# Editing an antibody against a Shewanella disulfide protein

The starting design was an antibody Fv, paired heavy and light variable domains, seated against an acidic helix and the following loop of redox-active disulfide protein 2 from Shewanella. Nothing was measured: every structure and effect on binding was a computed prediction.

Target sequence: MLYLQGNNMKRVSVLGDCDKCKKTEEMFKDISEEMAVDLIVKKDTDPQSLVKFKVTKTPAVVIDGELVHSGSVPSRADIEEWLRD

Starting design: VH: EVQLQESGPSLVKPSQTLSLTCSVTGDSDTSGLWSWIRKFPGNKLEYMGYITYEGNTGYHPSLKSRISITRDTSKNQYYLQLNSVTTEDTATYYCARRGPRYWGQGTSVTVSS VL: DIVLTQSPATLSVTPGDSVSLSCRASQSEIFWLHWYQQKSHESPRLLIKYEDTPVSGIPSRFSGSGSGTDFTLSINSVETEDFGMYFCQQYIKRQRTFGGGTKLEIK

Modelled complex:
Amino acid sequence: MLYLQGNNMKRVSVLGDCDKCKKTEEMFKDISEEMAVDLIVKKDTDPQSLVKFKVTKTPAVVIDGELVHSGSVPSRADIEEWLRD
Amino acid sequence: EVQLQESGPSLVKPSQTLSLTCSVTGDSDTSGLWSWIRKFPGNKLEYMGYITYEGNTGYHPSLKSRISITRDTSKNQYYLQLNSVTTEDTATYYCARRGPRYWGQGTSVTVSS
Amino acid sequence: DIVLTQSPATLSVTPGDSVSLSCRASQSEIFWLHWYQQKSHESPRLLIKYEDTPVSGIPSRFSGSGSGTDFTLSINSVETEDFGMYFCQQYIKRQRTFGGGTKLEIK
């Protein structure tokens, strides 16, 4: 199903509605521009998303439907790694 | 503390190649992309192109046939070459970092006989 | 190809006035829009990123808003150091396009 979502673009959802969540979303956008990688980034404030992915601490990062990180603002190096390929 | 400084000729003759250097000081961080942007007389800005930390480039379509952006990591320098210049290439040229968030001082280039 | 049209081209104001600078995109497919300021004899600096997010250190009198094709930079109570050029810039599919600029000048 992920293969039908888009035009070779990764989809990033940042789960939560906090200052650190806003910072995380901003970092993904910044790094996407800096790496010249096409990306869909959104902040997901729906509490049901936290339940779906079993997230107990925000910010959480979901890439193409898979939870890859939760509980802190990710490092720049982590984001760069996730956006490679 | 990171400083970017453009250098190169201030006067270039038509049909020649414009070559500019961006020197970076105060920063060992090579991540992120580096850009060249120019400002024409009349205050119009044009994004010319970029090079990523992996060496991938992207160029403005109108310049693609005559622009080259390269780097020398041993010197922490980034280069612009623009071939076959005309008087319409007269501009202030900036190097910039992070897409562009941080800008150099700019260098004025006049293309004239 | 996206064209950004900024209006007005020149805006003459007295310090203390509040102003709005317009940037209109020719198509509604802009993912991200940024605002830059360039004062005389200075390099451009980023003010607002992603339509409405001020960069750290930018005075609170600057704010951004808008979506779709219509975007606004607002300056609440213009100060003398605010005079200069203002550019919007869009990022879509690795392309970056600047608007034509608005000159903010003293009346």

Numbering is sequential along each chain. On the helix, light K49 formed salt bridges with target E26 and D30, light Y50 and heavy R101 also met D30, and light W32, H34, Y91 and R96 surrounded target E33. Heavy L33, R98, Y53 and Y50 covered target E34 to A36, while light R94 paired with target D38 and heavy E54 with target R84. Each variant was made from the best design so far, called the template.

## 1. Heavy position 50

Changing Y to R at heavy position 50 reduced predicted target engagement. The tyrosine, in CDR-H2, had rested on target A36, a small nonpolar residue that probably suited a ring better than a charge. The variant could not be placed reliably and was dropped.

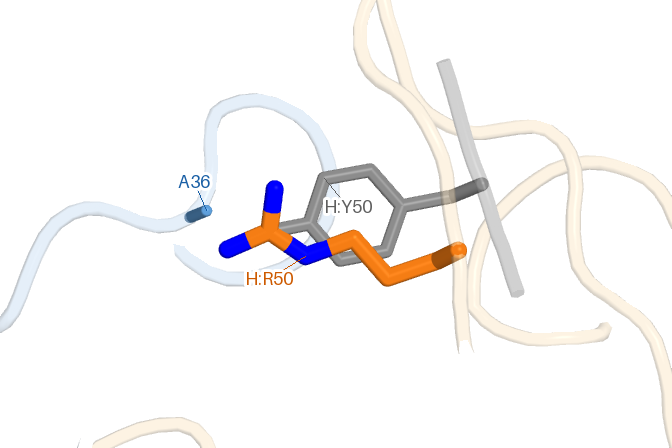
Y to R at heavy position 50 beside target A36, with the old side chain gray, the new one orange and the target blue. Only one of the repeated predictions is pictured each time, with dashes for its possible hydrogen bonds; the text counts only contacts that most of the models share.

## 2. Heavy positions 50 and 98, light positions 49 and 50

This variant combined Y to M at heavy position 50, R to A at heavy 98, K to N at light 49 and Y to V at light 50. Set against the template, its modelled binding was far inferior. The original side chains had touched target A36 and E34 and supplied salt bridges and hydrogen bonds around target E26, K29 and D30. No dependable pose emerged, and no single edit could be blamed.

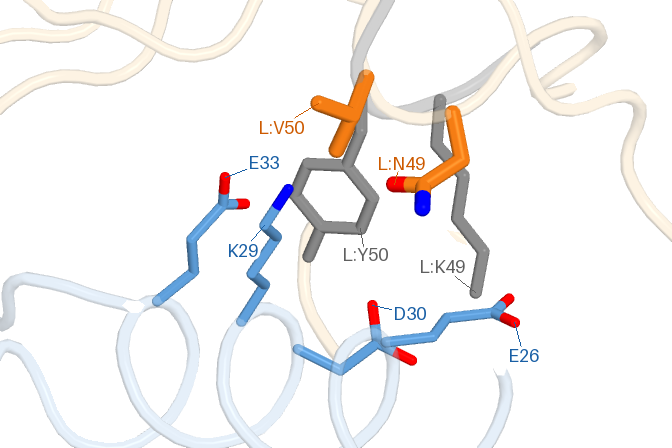
Y to V at light position 50 and K to N at light 49, overlaid on the template's pose near target E26, K29, D30 and E33.

## 3. Light position 49

Computationally, the binder carrying K to L at light position 49 bound far less favorably than the template. This framework lysine had paired with target E26 and D30. Leucine cannot balance those acids, which may explain why no convincing pose was found. Lysine stayed.

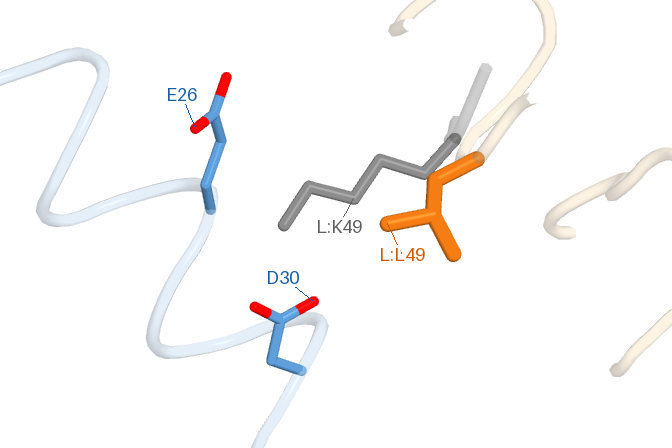
K to L at light position 49, with target E26 and D30.

## 4. Heavy positions 54 and 99, light positions 31 and 32

The edits were E to L at heavy position 54, G to P at heavy 99, F to Y at light 31 and W to R at light 32. In predicted binding, they were an improvement, and all entered the template.

In CDR-L1, W32 had lain against target K29, S32 and E33. Arginine added a salt bridge to E33 and hydrogen bonds to S32 and the target L39 backbone, plausibly a better match for this polar patch. Light Y31 reached target M9 and D38, where phenylalanine had made no lasting contact. Heavy L54 gave up the bridge to target R84 and grazed M35, while heavy P99, like glycine, only brushed target E33. The pose shifted, bringing heavy Y53 to target E80 and parting heavy R101 from target D30. The gain could not be divided among the edits.

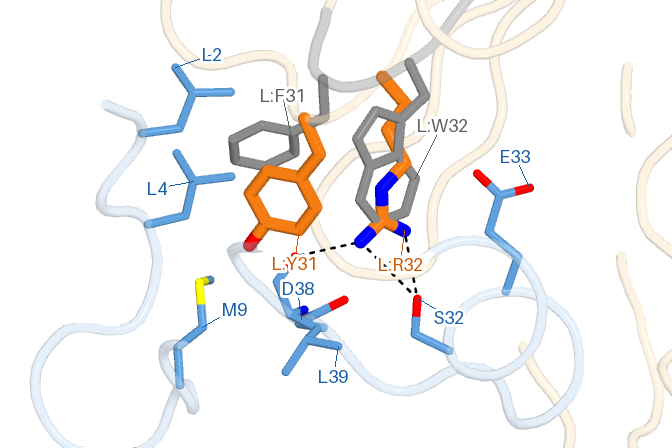
W to R at light position 32 and F to Y at light 31, with target M9, S32, E33, D38 and L39.

## 5. Light position 91

Changing Y to V at light position 91 improved predicted engagement and was carried forward. This CDR-L3 tyrosine had hydrogen-bonded to the backbone of target V37. Valine instead sat against target E33, and light K93 gained a backbone hydrogen bond to target D38. The smaller side chain perhaps let the loop settle closer.

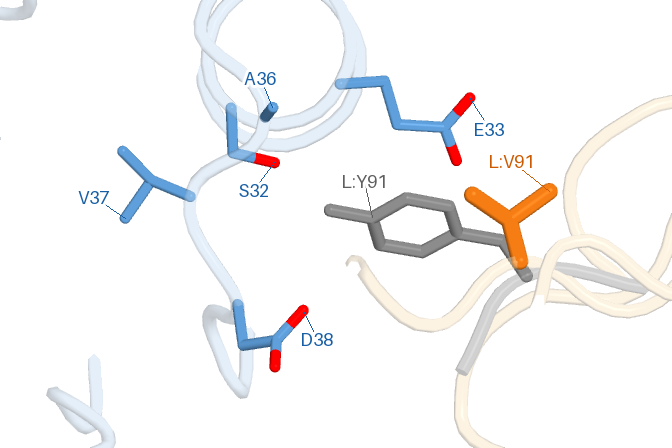
Y to V at light position 91, with target E33, V37 and D38.

## 6. Heavy position 54

When L to E at heavy position 54 was set against the template, its computed binding was inferior. Leucine had grazed target M35; the restored glutamate scarcely reached target R84. The pose moved, and heavy Y53 lost target M35 and E80. Leucine stayed, its value apparently lying in how its neighbor was seated.

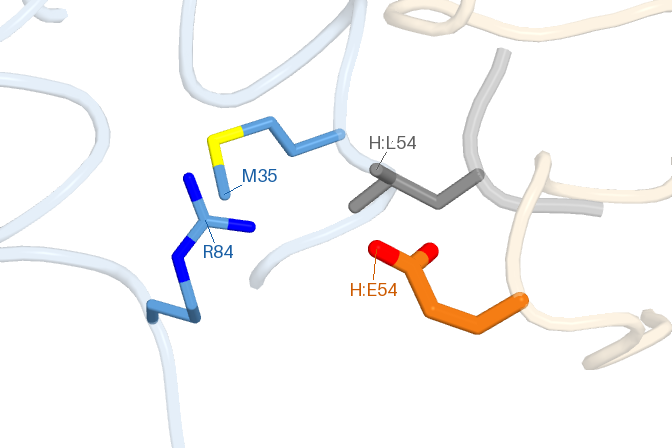
L to E at heavy position 54, with target M35 and R84.

## 7. Heavy position 33

With L to K at heavy position 33, the binder was predicted to bind much less favorably than the template. The CDR-H1 leucine had nestled against target E34 and A36. Lysine gave no trustworthy pose despite the nearby acid, suggesting that fit mattered more here than opposite charge.

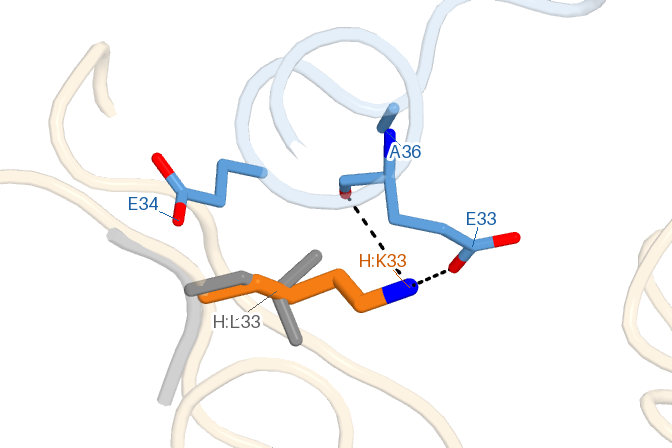
L to K at heavy position 33, with target E33, E34 and A36.

## 8. Heavy position 54

In modelled binding, L to K at heavy position 54 was a step backward. A glancing contact with target M35 gave way to a positive charge near target R84, probably a repulsive pairing. Heavy Y53 also switched its hydrogen bond from target E80 to R84. The template kept leucine.

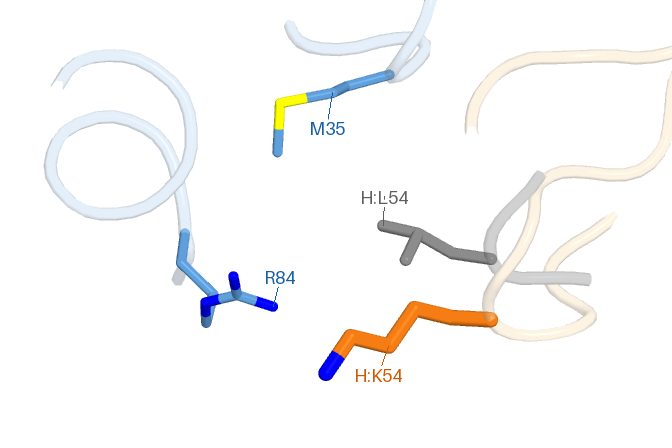
L to K at heavy position 54, with target M35 and R84.

## 9. Light positions 30, 31 and 93

Together, I to Y at light position 30, Y back to F at light 31 and K to N at light 93 improved predicted engagement, giving a new template. Isoleucine had lacked a steady partner, whereas Y30 lay across target G6, M9 and I40. Light 31 exchanged a faint touch on target M9 for one on L4. Light N93 kept the backbone hydrogen bond to target D38 and leaned on that residue instead of A36. Broader nonpolar coverage may have helped, although no edit was tested alone.

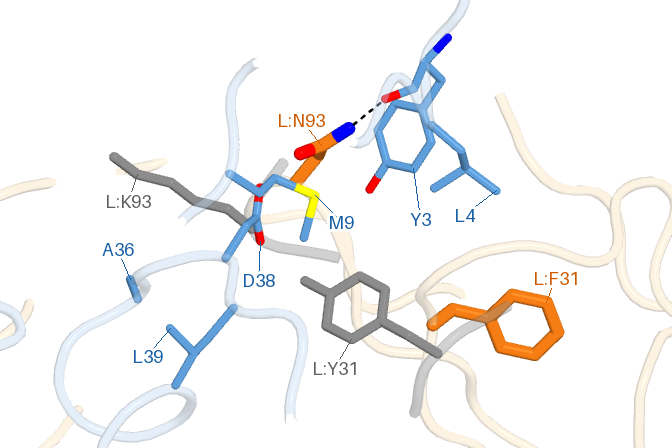
K to N at light position 93 and Y to F at light 31, with target L4, M9, A36 and D38.

## 10. Heavy positions 52 and 54, light positions 50 and 92

This variant carried T to Y at heavy position 52, L to I at heavy 54, Y to L at light 50 and I to Y at light 92. Against the template, its predicted binding was far inferior. The heavy residues had only skimmed the target, but light Y50 had hydrogen-bonded to target D30 and light I92 had fitted against target L4 and M9. Lost bonds or crowding were possible causes, with no reliable pose to distinguish them.

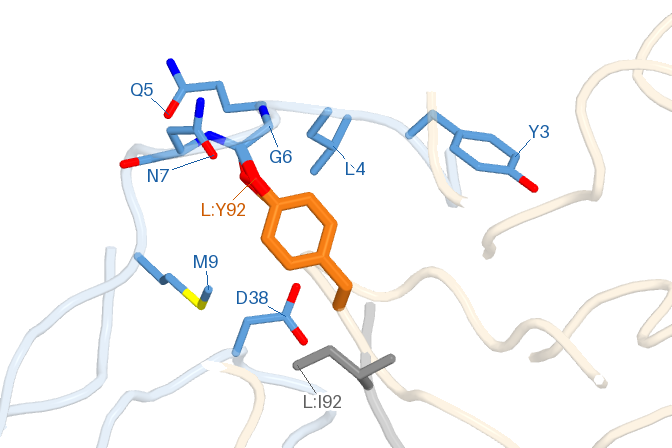
I to Y at light position 92, with target L4, M9 and D38.

## 11. Heavy position 99, light positions 32, 50 and 94

The edits were P to D at heavy position 99, R to A at light 32, Y to R at light 50 and R to Q at light 94. Computationally, this variant bound far less favorably than the template. Proline had rested on target E34, whereas aspartate put a negative charge beside target E33. Light A32 and Q94 lost steady contact, and in the shifted pose heavy R98 lost its bridges to target D30 and E33. Light R50 paired with those acids, evidently without making up the difference.

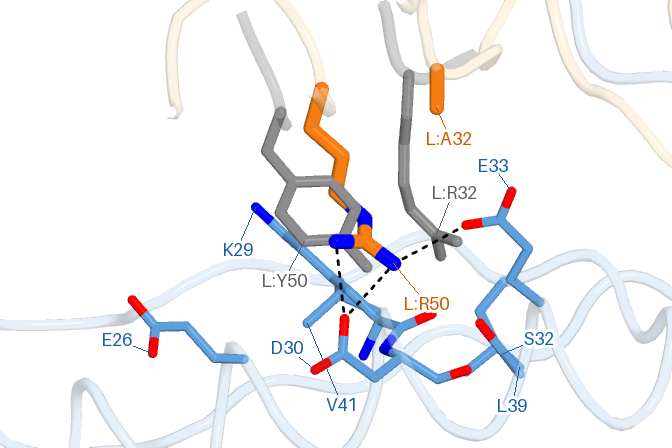
Y to R at light position 50 and R to A at light 32, with target K29, D30, S32, E33 and L39.

## 12. Heavy position 33

For predicted binding, L to Y at heavy position 33 was a step back from the template. Leucine had touched target E34, and tyrosine reached E33 as well. However, heavy R98 lost its bridge to target D30 and its packing against E34, so the larger ring may have gained contact at a neighbor's expense.

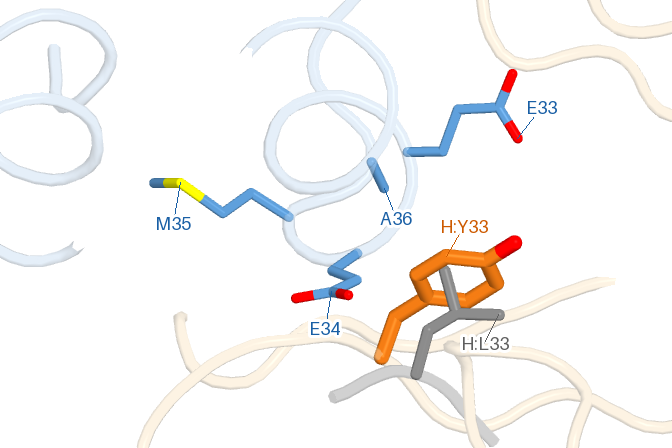
L to Y at heavy position 33, with target E33 and E34.

## 13. Light positions 30, 50, 94 and 96

Changing Y to F at light positions 30 and 50 and R to L at light 94 and 96 sharply reduced predicted engagement. Light F30 kept target I40 but lost G6 and M9. Light F50 preserved its packing without the hydrogen bonds to target D30. Neither leucine held the target, so backbone-mediated bonds to its D38 and E33 vanished. The combined loss of polar links probably mattered, and the template stood.

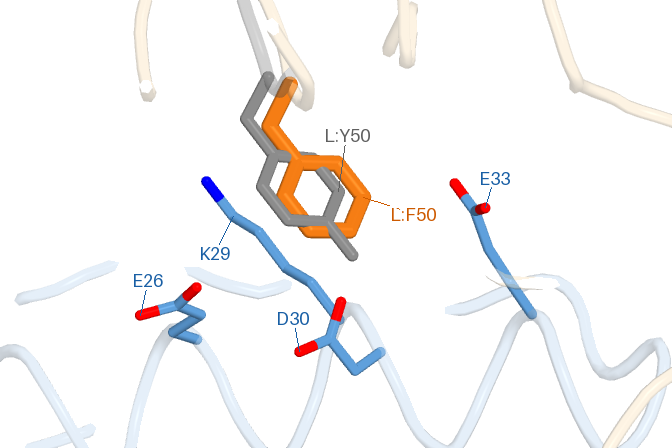
Y to F at light position 50, with target K29, D30 and E33.

## 14. Light position 92

The variant with I to T at light position 92 was far inferior to the template in computed binding. Isoleucine had covered target L4 and M9, while the smaller, polar threonine merely brushed target D38. Heavy R98 and light R32 also lost their bridges to target E33, suggesting that this hydrophobic contact steadied the wider interface.

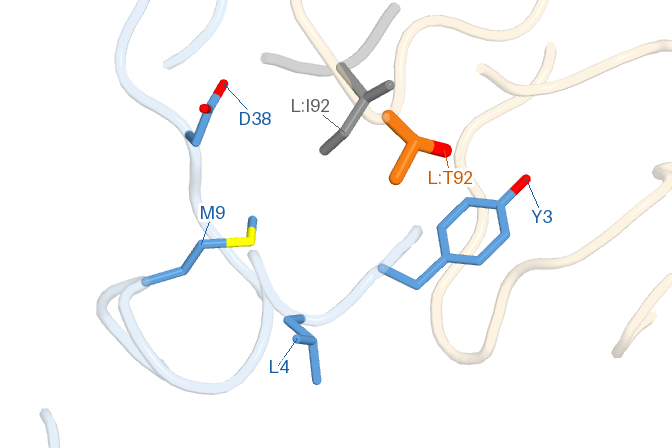
I to T at light position 92, with target L4, M9 and D38.

## 15. Light position 92

Carrying I to A at light position 92, the binder was predicted to bind far less favorably than the template. Alanine lost target L4 and M9, the pose shifted, and heavy R98 left target D30 and E33 for E34, near the like-charged target R76. Being nonpolar was apparently insufficient without isoleucine's reach.

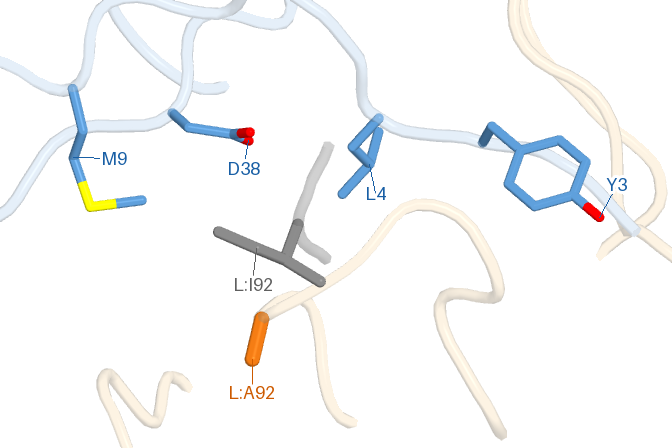
I to A at light position 92, with target L4, M9 and D38.

## What this target wants from a binder

Variant 9 was the best overall, with predicted binding far better than at the start and an interface modelled with moderate confidence. It carried heavy L54 and P99 and light Y30, R32, V91 and N93.

Final design: VH: EVQLQESGPSLVKPSQTLSLTCSVTGDSDTSGLWSWIRKFPGNKLEYMGYITYLGNTGYHPSLKSRISITRDTSKNQYYLQLNSVTTEDTATYYCARRPPRYWGQGTSVTVSS VL: DIVLTQSPATLSVTPGDSVSLSCRASQSEYFRLHWYQQKSHESPRLLIKYEDTPVSGIPSRFSGSGSGTDFTLSINSVETEDFGMYFCQQVINRQRTFGGGTKLEIK

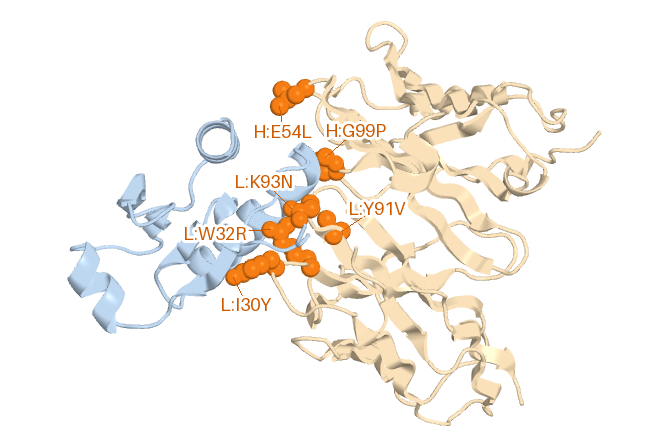
The final complex, with the target pale blue, the binder pale orange and side chains that differ from the start as orange spheres.

Along the target's acidic helix, the predictions favored positive charges and hydrogen-bond donors: light K49 at target E26, light Y50 and heavy R98 at target D30, and light R32, H34 and R96 around target E33. Light N93 and R94 held target D38 through backbone hydrogen bonds. Of these binder residues, only K49 was edited alone.

They also favored nonpolar cover for target L4, M9 and I40, supplied by light I92 and the ring of light Y30. Aliphatic side chains suited light 91 and heavy 33 and 54, and tyrosine suited heavy 50. The predictions argued against charge at those heavy positions, a bulky ring at heavy 33 or light 91, neutralizing light 49 and shrinking light 92.